Substitutions at a Modelled Binding Interface: Questions and Answers

The target is a polymerase nucleotidyl transferase domain-containing protein from Rhodospirillales.

Target sequence: MRATVPPDLLDSVVAFFQPQRVILFGSRARGDDGADSDVDLLVVVDDDTPAEKVTLQAGYESRRSYRKAVDVIPVRDSVFRKKRNIVGTLSFSAAHDGVVVYERS

Starting binder sequence: GLTYRIYRDGEEVVRIDAVDGIIVVHILAPNSPPVRRYLKLIDALDPVEEMEKVLRDAIRFMRENVSPDIRLVVEVN

Every structure and every verdict on binding below is computed, a prediction drawn from a modelled interface and not a laboratory measurement.

Q: The parent sequence, meaning the best design so far, is at first the starting binder. Categorise leucine 41 to arginine, on the binder's first helix, made together with leucine 45 to proline, in the loop that follows: affinity-enhancing, affinity-reducing, or affinity-neutral?

A: Affinity-reducing, by a large predicted margin, so the parent sequence stays. In the parent, Leu41 packs against the target's Thr55 and Leu56, while Leu45 lightly touches the target's Val54 and Lys83. The model cannot place the variant reliably, so its new contacts are unknown. A likely reason is that a charged arginine suits the greasy surface of Leu56 poorly, but the two substitutions are not separated.

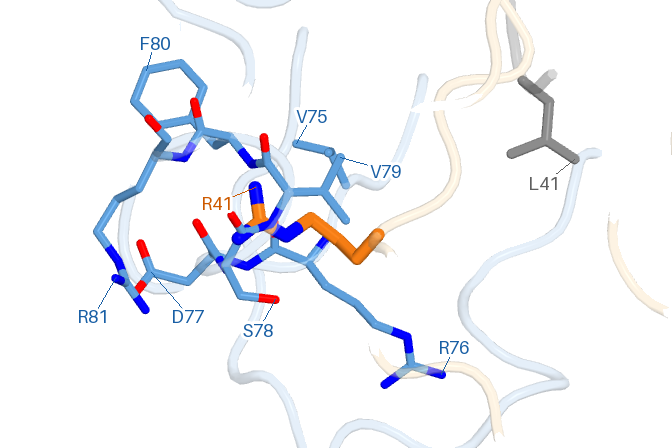
Close-up of leucine 41 to arginine, laid onto the earlier design's pose, with the old side chain gray, the new one orange and target residues including Val75, Ser78 and Val79 blue. Throughout, dashed lines are the polar contacts of just the one model drawn; the description keeps to bonds found in a majority of the models.

Q: If we make arginine 36 to glycine and arginine 37 to glutamine, neighbours on the first helix, do we lose affinity?

A: Yes, affinity is predicted to fall, and by a lot; the parent sequence is kept. Arg37 packs on the target's Asp71 and forms a salt bridge with it, and Arg36 lightly touches the target's Asp38. Both substitutions remove positive charge facing acidic residues, which probably contributes to the drop. No dependable pose comes out for the pair, so the share of each is unknown.

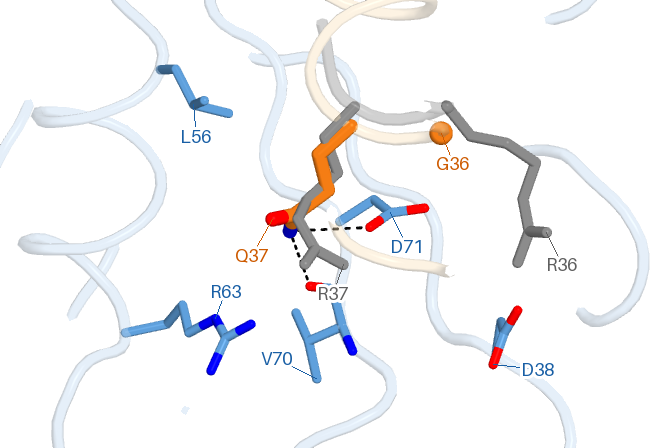
Close-up of arginine 37 to glutamine and arginine 36 to glycine, with the target's Asp38, Leu56 and Asp71 among the residues drawn.

Q: Is the variant with lysine 40 to phenylalanine and leucine 41 to valine, both on the first helix, predicted to be the better binder here?

A: No, it is predicted to be much worse, and the parent sequence stands. Lys40 forms salt bridges with the target's Asp40 and Asp71 and also packs on its Ile73 and Leu90; Leu41 packs on Thr55 and Leu56. Phenylalanine is greasy enough for Ile73 and Leu90 but has no charge to offer the two aspartates, a plausible cause of the loss. The smaller valine may matter too, and the modelled pose is too uncertain to tell.

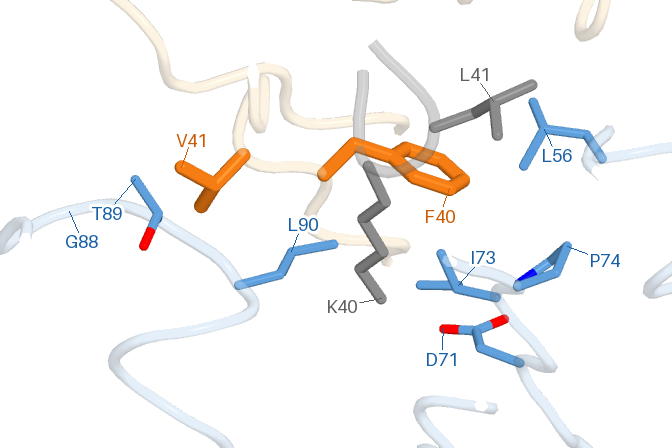
Close-up of lysine 40 to phenylalanine and leucine 41 to valine, with the target's Leu56, Asp71, Ile73 and Leu90 among the residues drawn.

Q: Categorise leucine 45 to arginine, in the loop after the first helix: affinity-enhancing, affinity-reducing, or affinity-neutral?

A: Affinity-reducing, with a large predicted loss, so nothing is carried forward. Leu45 makes only light contact with the target's Val54 and Lys83. Arginine puts a positive charge close to a lysine that is also positive, and next to a greasy valine, which may be why it is disfavored. The variant's own contacts cannot be read with confidence.

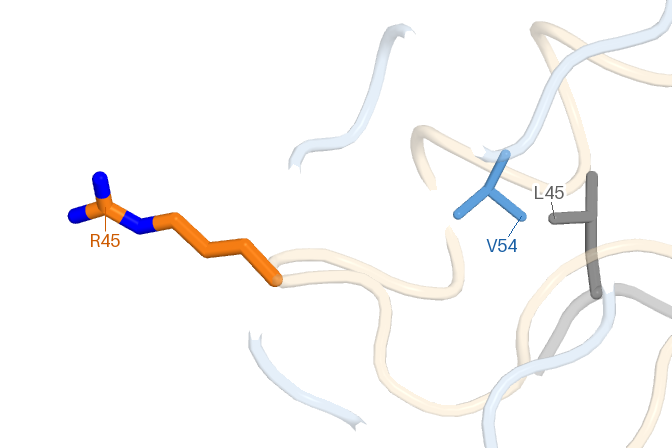
Close-up of leucine 45 to arginine, laid onto the earlier design's pose, with the target's Val54 drawn.

Q: If we make aspartate 43 to isoleucine, near the end of the first helix, do we lose affinity?

A: Yes, the model expects a large fall, and the parent sequence remains. Asp43 does several jobs: its backbone hydrogen-bonds to the target's Lys83, its side chain hydrogen-bonds to the backbone of Leu90, and it packs on Thr89 and Leu90. Isoleucine has no polar group in its side chain, so the bond to Leu90 cannot be replaced, which likely explains much of the loss. The variant gets no trustworthy placement.

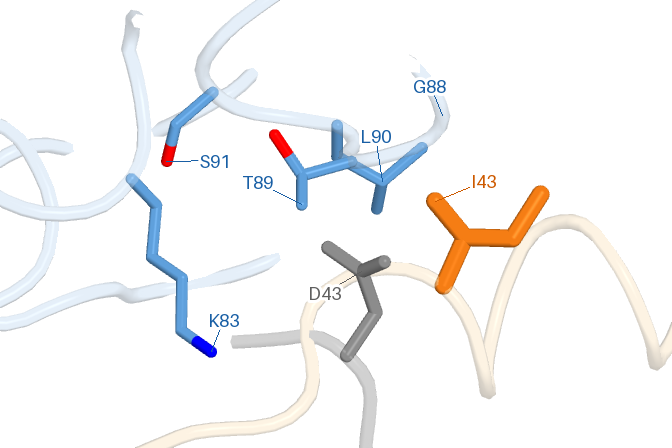
Close-up of aspartate 43 to isoleucine, with the target's Lys83, Thr89 and Leu90 among the residues drawn.

Q: Is the variant with valine 24 to leucine, on the third strand, and alanine 44 to tyrosine, on the first helix, predicted to be the better binder here?

A: No, predicted far worse; the parent sequence carries on. Ala44 packs on the target's Val75, and Val24 has slight contact with Ile86 and Thr89. Tyrosine is much larger than alanine, so crowding against Val75 is a reasonable suspicion. The step changes both positions at once, however, and the interface is not modelled firmly enough to assign the loss.

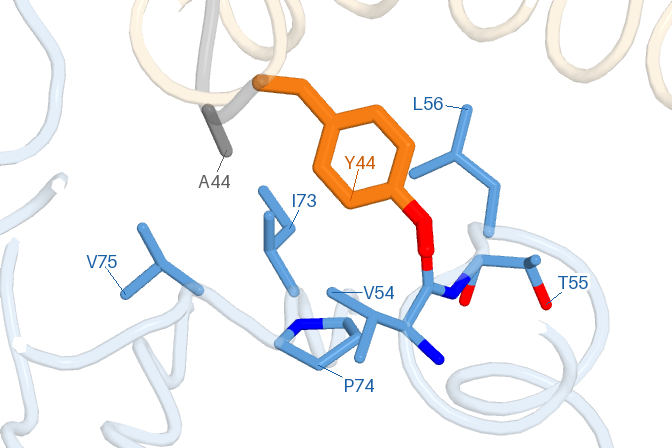
Close-up of alanine 44 to tyrosine, with the target's Leu56, Ile73 and Val75 among the residues drawn.

Q: Categorise glycine 21 to tyrosine, in the loop just before the third strand: affinity-enhancing, affinity-reducing, or affinity-neutral?

A: Affinity-reducing, and strongly so by prediction, leaving the parent sequence as it was. Gly21 merely brushes the target's Lys82, so little direct contact is at stake. Tyrosine brings a bulky ring where there was no side chain at all, and the loop may not tolerate it. That is a guess, since the variant's position on the target stays unresolved.

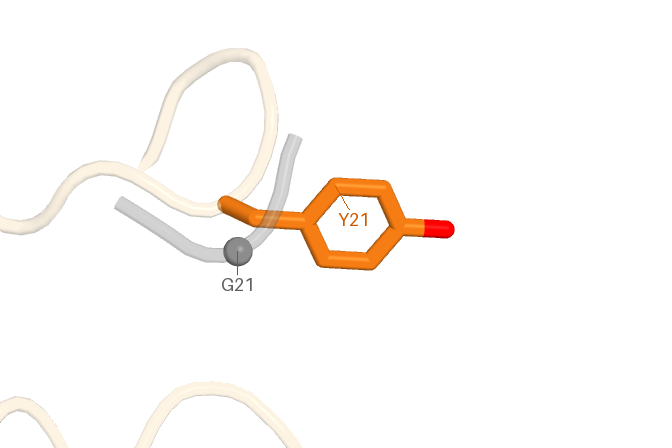
Close-up of glycine 21 to tyrosine, with no target residue close enough to be drawn.

Q: If we make valine 25 to isoleucine, on the third strand, and leucine 41 to methionine, on the first helix, do we lose affinity?

A: No, we are predicted to gain it, and both substitutions enter the parent sequence. Met41 still packs on the target's Thr55 and Leu56 and now also reaches Val54 and Pro74. Residue 25 has the same faint contact with Gly88 before and after. Methionine's long, greasy side chain fits this nonpolar patch, which probably helps, though this step alone does not show which substitution matters.

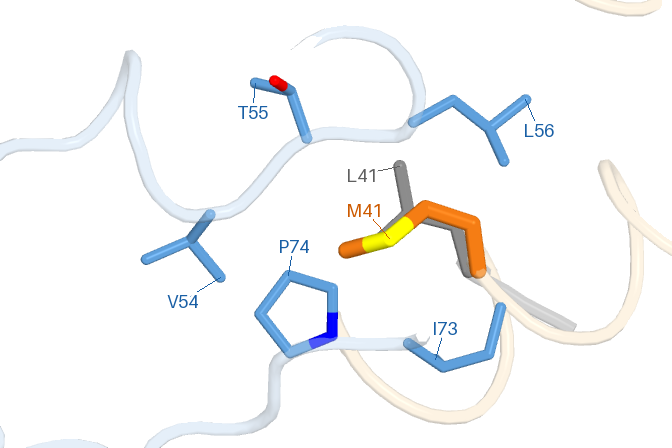
Close-up of leucine 41 to methionine, with the target's Val54, Thr55, Leu56 and Pro74 among the residues drawn.

Q: Is the isoleucine 25 to valine variant, which restores the original residue on the third strand and keeps Met41, predicted to be the better binder here?

A: Yes, predicted better, and Val25 returns to the parent sequence. Residue 25 itself touches Gly88 as weakly as before. Elsewhere the model loses contacts: a backbone hydrogen bond from Gly21 to Lys82, a salt bridge from Asp43 to Lys83, and packing of Asp46 on Lys83. The contacts therefore do not explain the gain. The step does show that methionine 41 is predicted to improve on the starting binder without help from isoleucine 25.

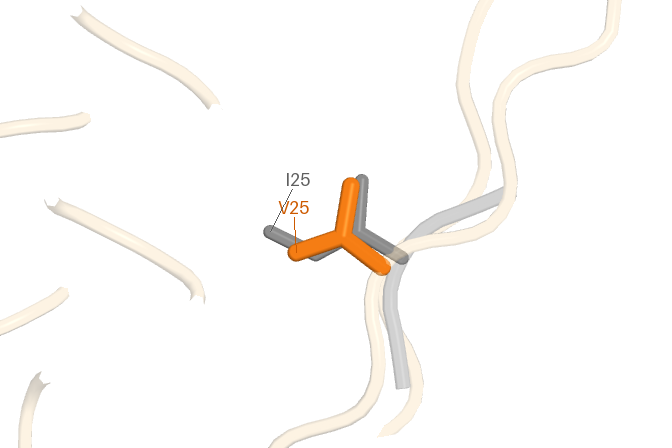
Close-up of isoleucine 25 to valine, with no target residue close enough to be drawn.

Q: Categorise arginine 37 to glutamine together with alanine 44 to isoleucine, both on the first helix: affinity-enhancing, affinity-reducing, or affinity-neutral?

A: Affinity-reducing, with a large predicted drop, so the parent sequence is unchanged. Arg37 now packs on the target's Leu56 as well as Asp71, and keeps its salt bridge to Asp71; Ala44 packs on Val75. Glutamine is uncharged and cannot form that salt bridge, while isoleucine adds bulk beside Val75. Either could be to blame, and the model offers no reliable pose to decide between them.

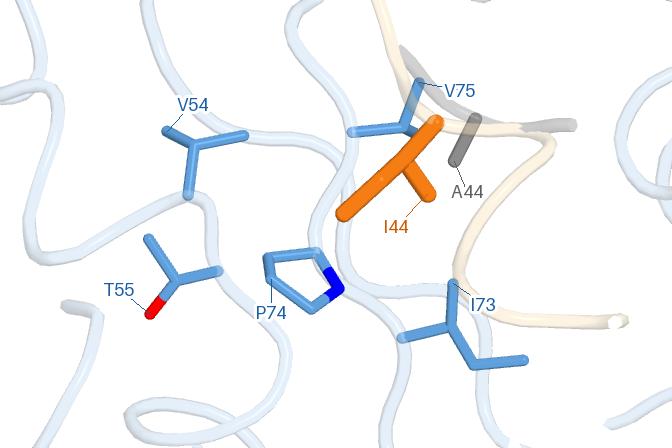
Close-up of alanine 44 to isoleucine, with the target's Val54, Ile73 and Val75 among the residues drawn.

Q: If we make arginine 37 to histidine, on the first helix, do we lose affinity?

A: Yes, affinity is predicted to fall, plainly but not drastically, and Arg37 stays. His37 still packs on the target's Leu56 and Asp71, but the salt bridge to Asp71 is gone. Since the packing survives, the weaker charge of histidine is the likely reason.

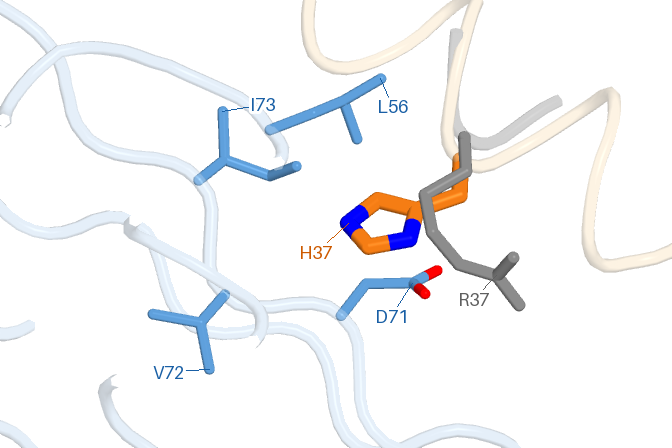
Close-up of arginine 37 to histidine, with the target's Leu56 and Asp71 among the residues drawn.

Q: Is the leucine 45 to alanine variant, in the loop after the first helix, predicted to be the better binder here?

A: No, predicted worse, so Leu45 is retained. Ala45 loses the light touch on the target's Val54 and Lys83. Nearby, Met41 gives up Val54 but gains Ile73, and Asp43 gains a salt bridge with Lys83. Those gains evidently do not compensate in the model, perhaps because alanine is too small to cover the greasy surface near Val54.

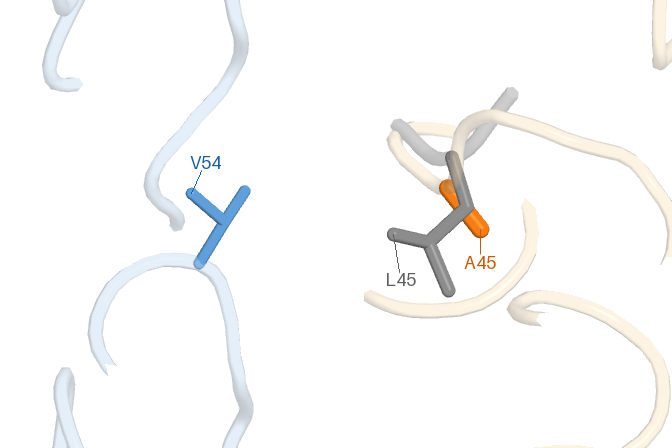
Close-up of leucine 45 to alanine, with the target's Val54 drawn.

Q: Categorise aspartate 43 to proline, near the end of the first helix: affinity-enhancing, affinity-reducing, or affinity-neutral?

A: Affinity-reducing, and heavily so by prediction; the parent sequence keeps Asp43. This residue bonds through its backbone to the target's Lys83 and through its side chain to the backbone of Leu90, and packs on Thr89 and Leu90. Proline, like isoleucine before it, lacks a polar side chain to hold Leu90, which is a probable cause. What the variant touches instead cannot be said.

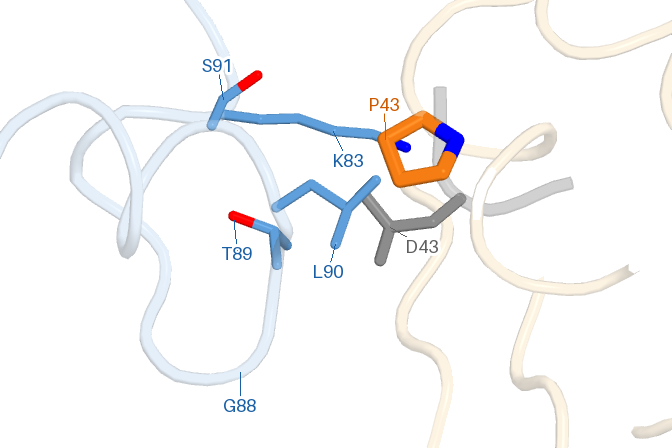
Close-up of aspartate 43 to proline, laid onto the earlier design's pose, with the target's Lys83, Thr89 and Leu90 among the residues drawn.

Q: If we make aspartate 46 to asparagine and proline 47 to aspartate, side by side in the loop after the first helix, do we lose affinity?

A: No, a gain is predicted, and both substitutions join the parent sequence. Asp46 packs on the target's Val79 and forms a salt bridge with Lys82; Asn46 keeps Val79, drops the salt bridge and packs on Lys83. Residue 47 has no steady contact with the target either way. Trading a salt bridge for packing does not clearly account for the gain, and the pair is never split.

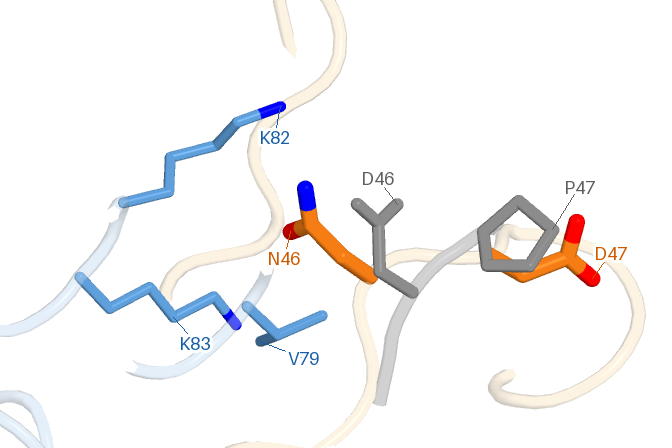
Close-up of aspartate 46 to asparagine and proline 47 to aspartate, with the target's Val79, Lys82 and Lys83 drawn.

Q: Is the variant with isoleucine 23 to glutamine, on the third strand, and methionine 41 to isoleucine, on the first helix, predicted to be the better binder here?

A: No, predicted far worse, and neither substitution is kept. Residue 23 holds its backbone hydrogen bond to the target's Lys83 in both versions. Ile41 packs on Leu56 and Ile73 but loses Val54, Thr55 and Pro74, and Arg37 no longer packs on Leu56. The shorter reach of isoleucine probably costs something, though glutamine 23 may share the blame.

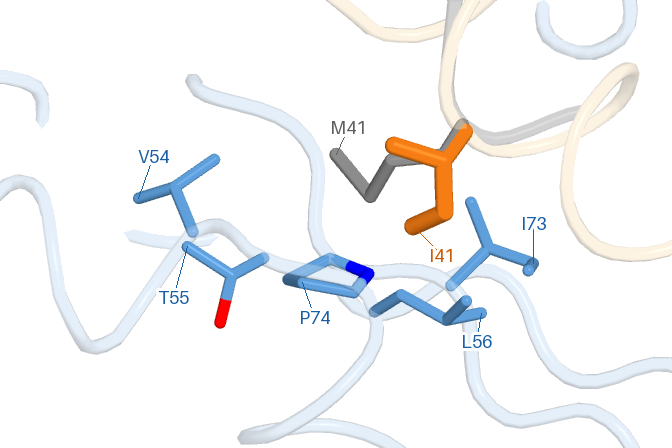
Close-up of methionine 41 to isoleucine, with the target's Val54, Thr55, Leu56 and Pro74 among the residues drawn.

Q: Categorise methionine 41 to arginine, on the first helix, with alanine 58 to leucine, on the second helix: affinity-enhancing, affinity-reducing, or affinity-neutral?

A: Affinity-reducing, by a wide predicted margin, so the parent sequence stands. Arg41 still packs on the target's Thr55 and Leu56, and its side chain hydrogen-bonds to the backbone of Pro74, but packing on Val54 and Pro74 is lost, as is Arg37's packing on Leu56. Residue 58 has no steady target contact before or after. A charged group in a largely greasy patch is the likelier problem, though the two substitutions come together.

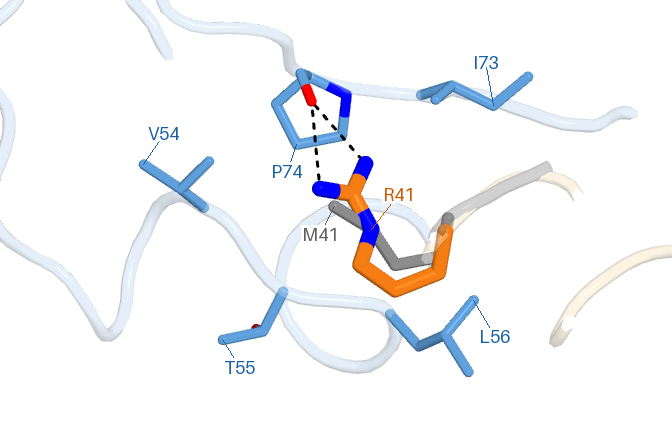
Close-up of methionine 41 to arginine, with the target's Val54, Thr55, Leu56 and Pro74 among the residues drawn.

The best design overall is the starting binder with leucine 41 to methionine, aspartate 46 to asparagine and proline 47 to aspartate. It is predicted to bind far better than the start.

Final binder sequence: GLTYRIYRDGEEVVRIDAVDGIIVVHILAPNSPPVRRYLKMIDALNDVEEMEKVLRDAIRFMRENVSPDIRLVVEVN

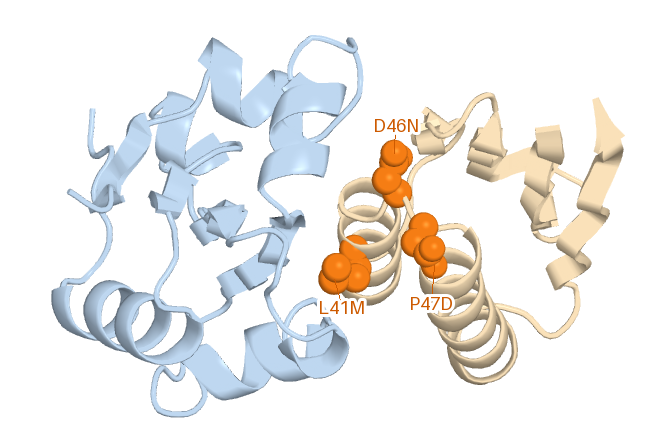
The whole final complex, with the target pale blue, the binder pale orange and the side chains that differ from the start shown as orange spheres.

Q: What does this target want from a binder?

A: The predictions favor a first helix that matches charge with charge and grease with grease. Position 37 wants a full positive charge for the target's Asp71: histidine alone is predicted to weaken binding, and glutamine appears only in losing pairs. Position 40 seems to want lysine, for Asp40 and Asp71, though its one replacement is tested alongside another change. Position 41 favors a long, flexible, nonpolar side chain against Val54, Thr55, Leu56 and Pro74. Methionine is the best residue seen there, while arginine, valine and isoleucine all fall short in company with other substitutions.

Position 43 calls for aspartate, which holds the backbone of Leu90; isoleucine and proline each fail on their own. Position 45 favors leucine over alanine, and more strongly over arginine. Position 44 probably needs to stay small beside Val75, and Gly21 is best left without a bulky side chain. On the third strand, valine is preferred to isoleucine at position 25, for no reason the contacts reveal. Asparagine 46 with aspartate 47 is favored as a pair, with the credit undivided.

The things to avoid, then, are losing positive charge opposite Asp71, placing charge in the greasy patch around Leu56, and adding bulk where the binder sits close. All of this is advice from a model, and whether any of these designs truly binds remains unknown.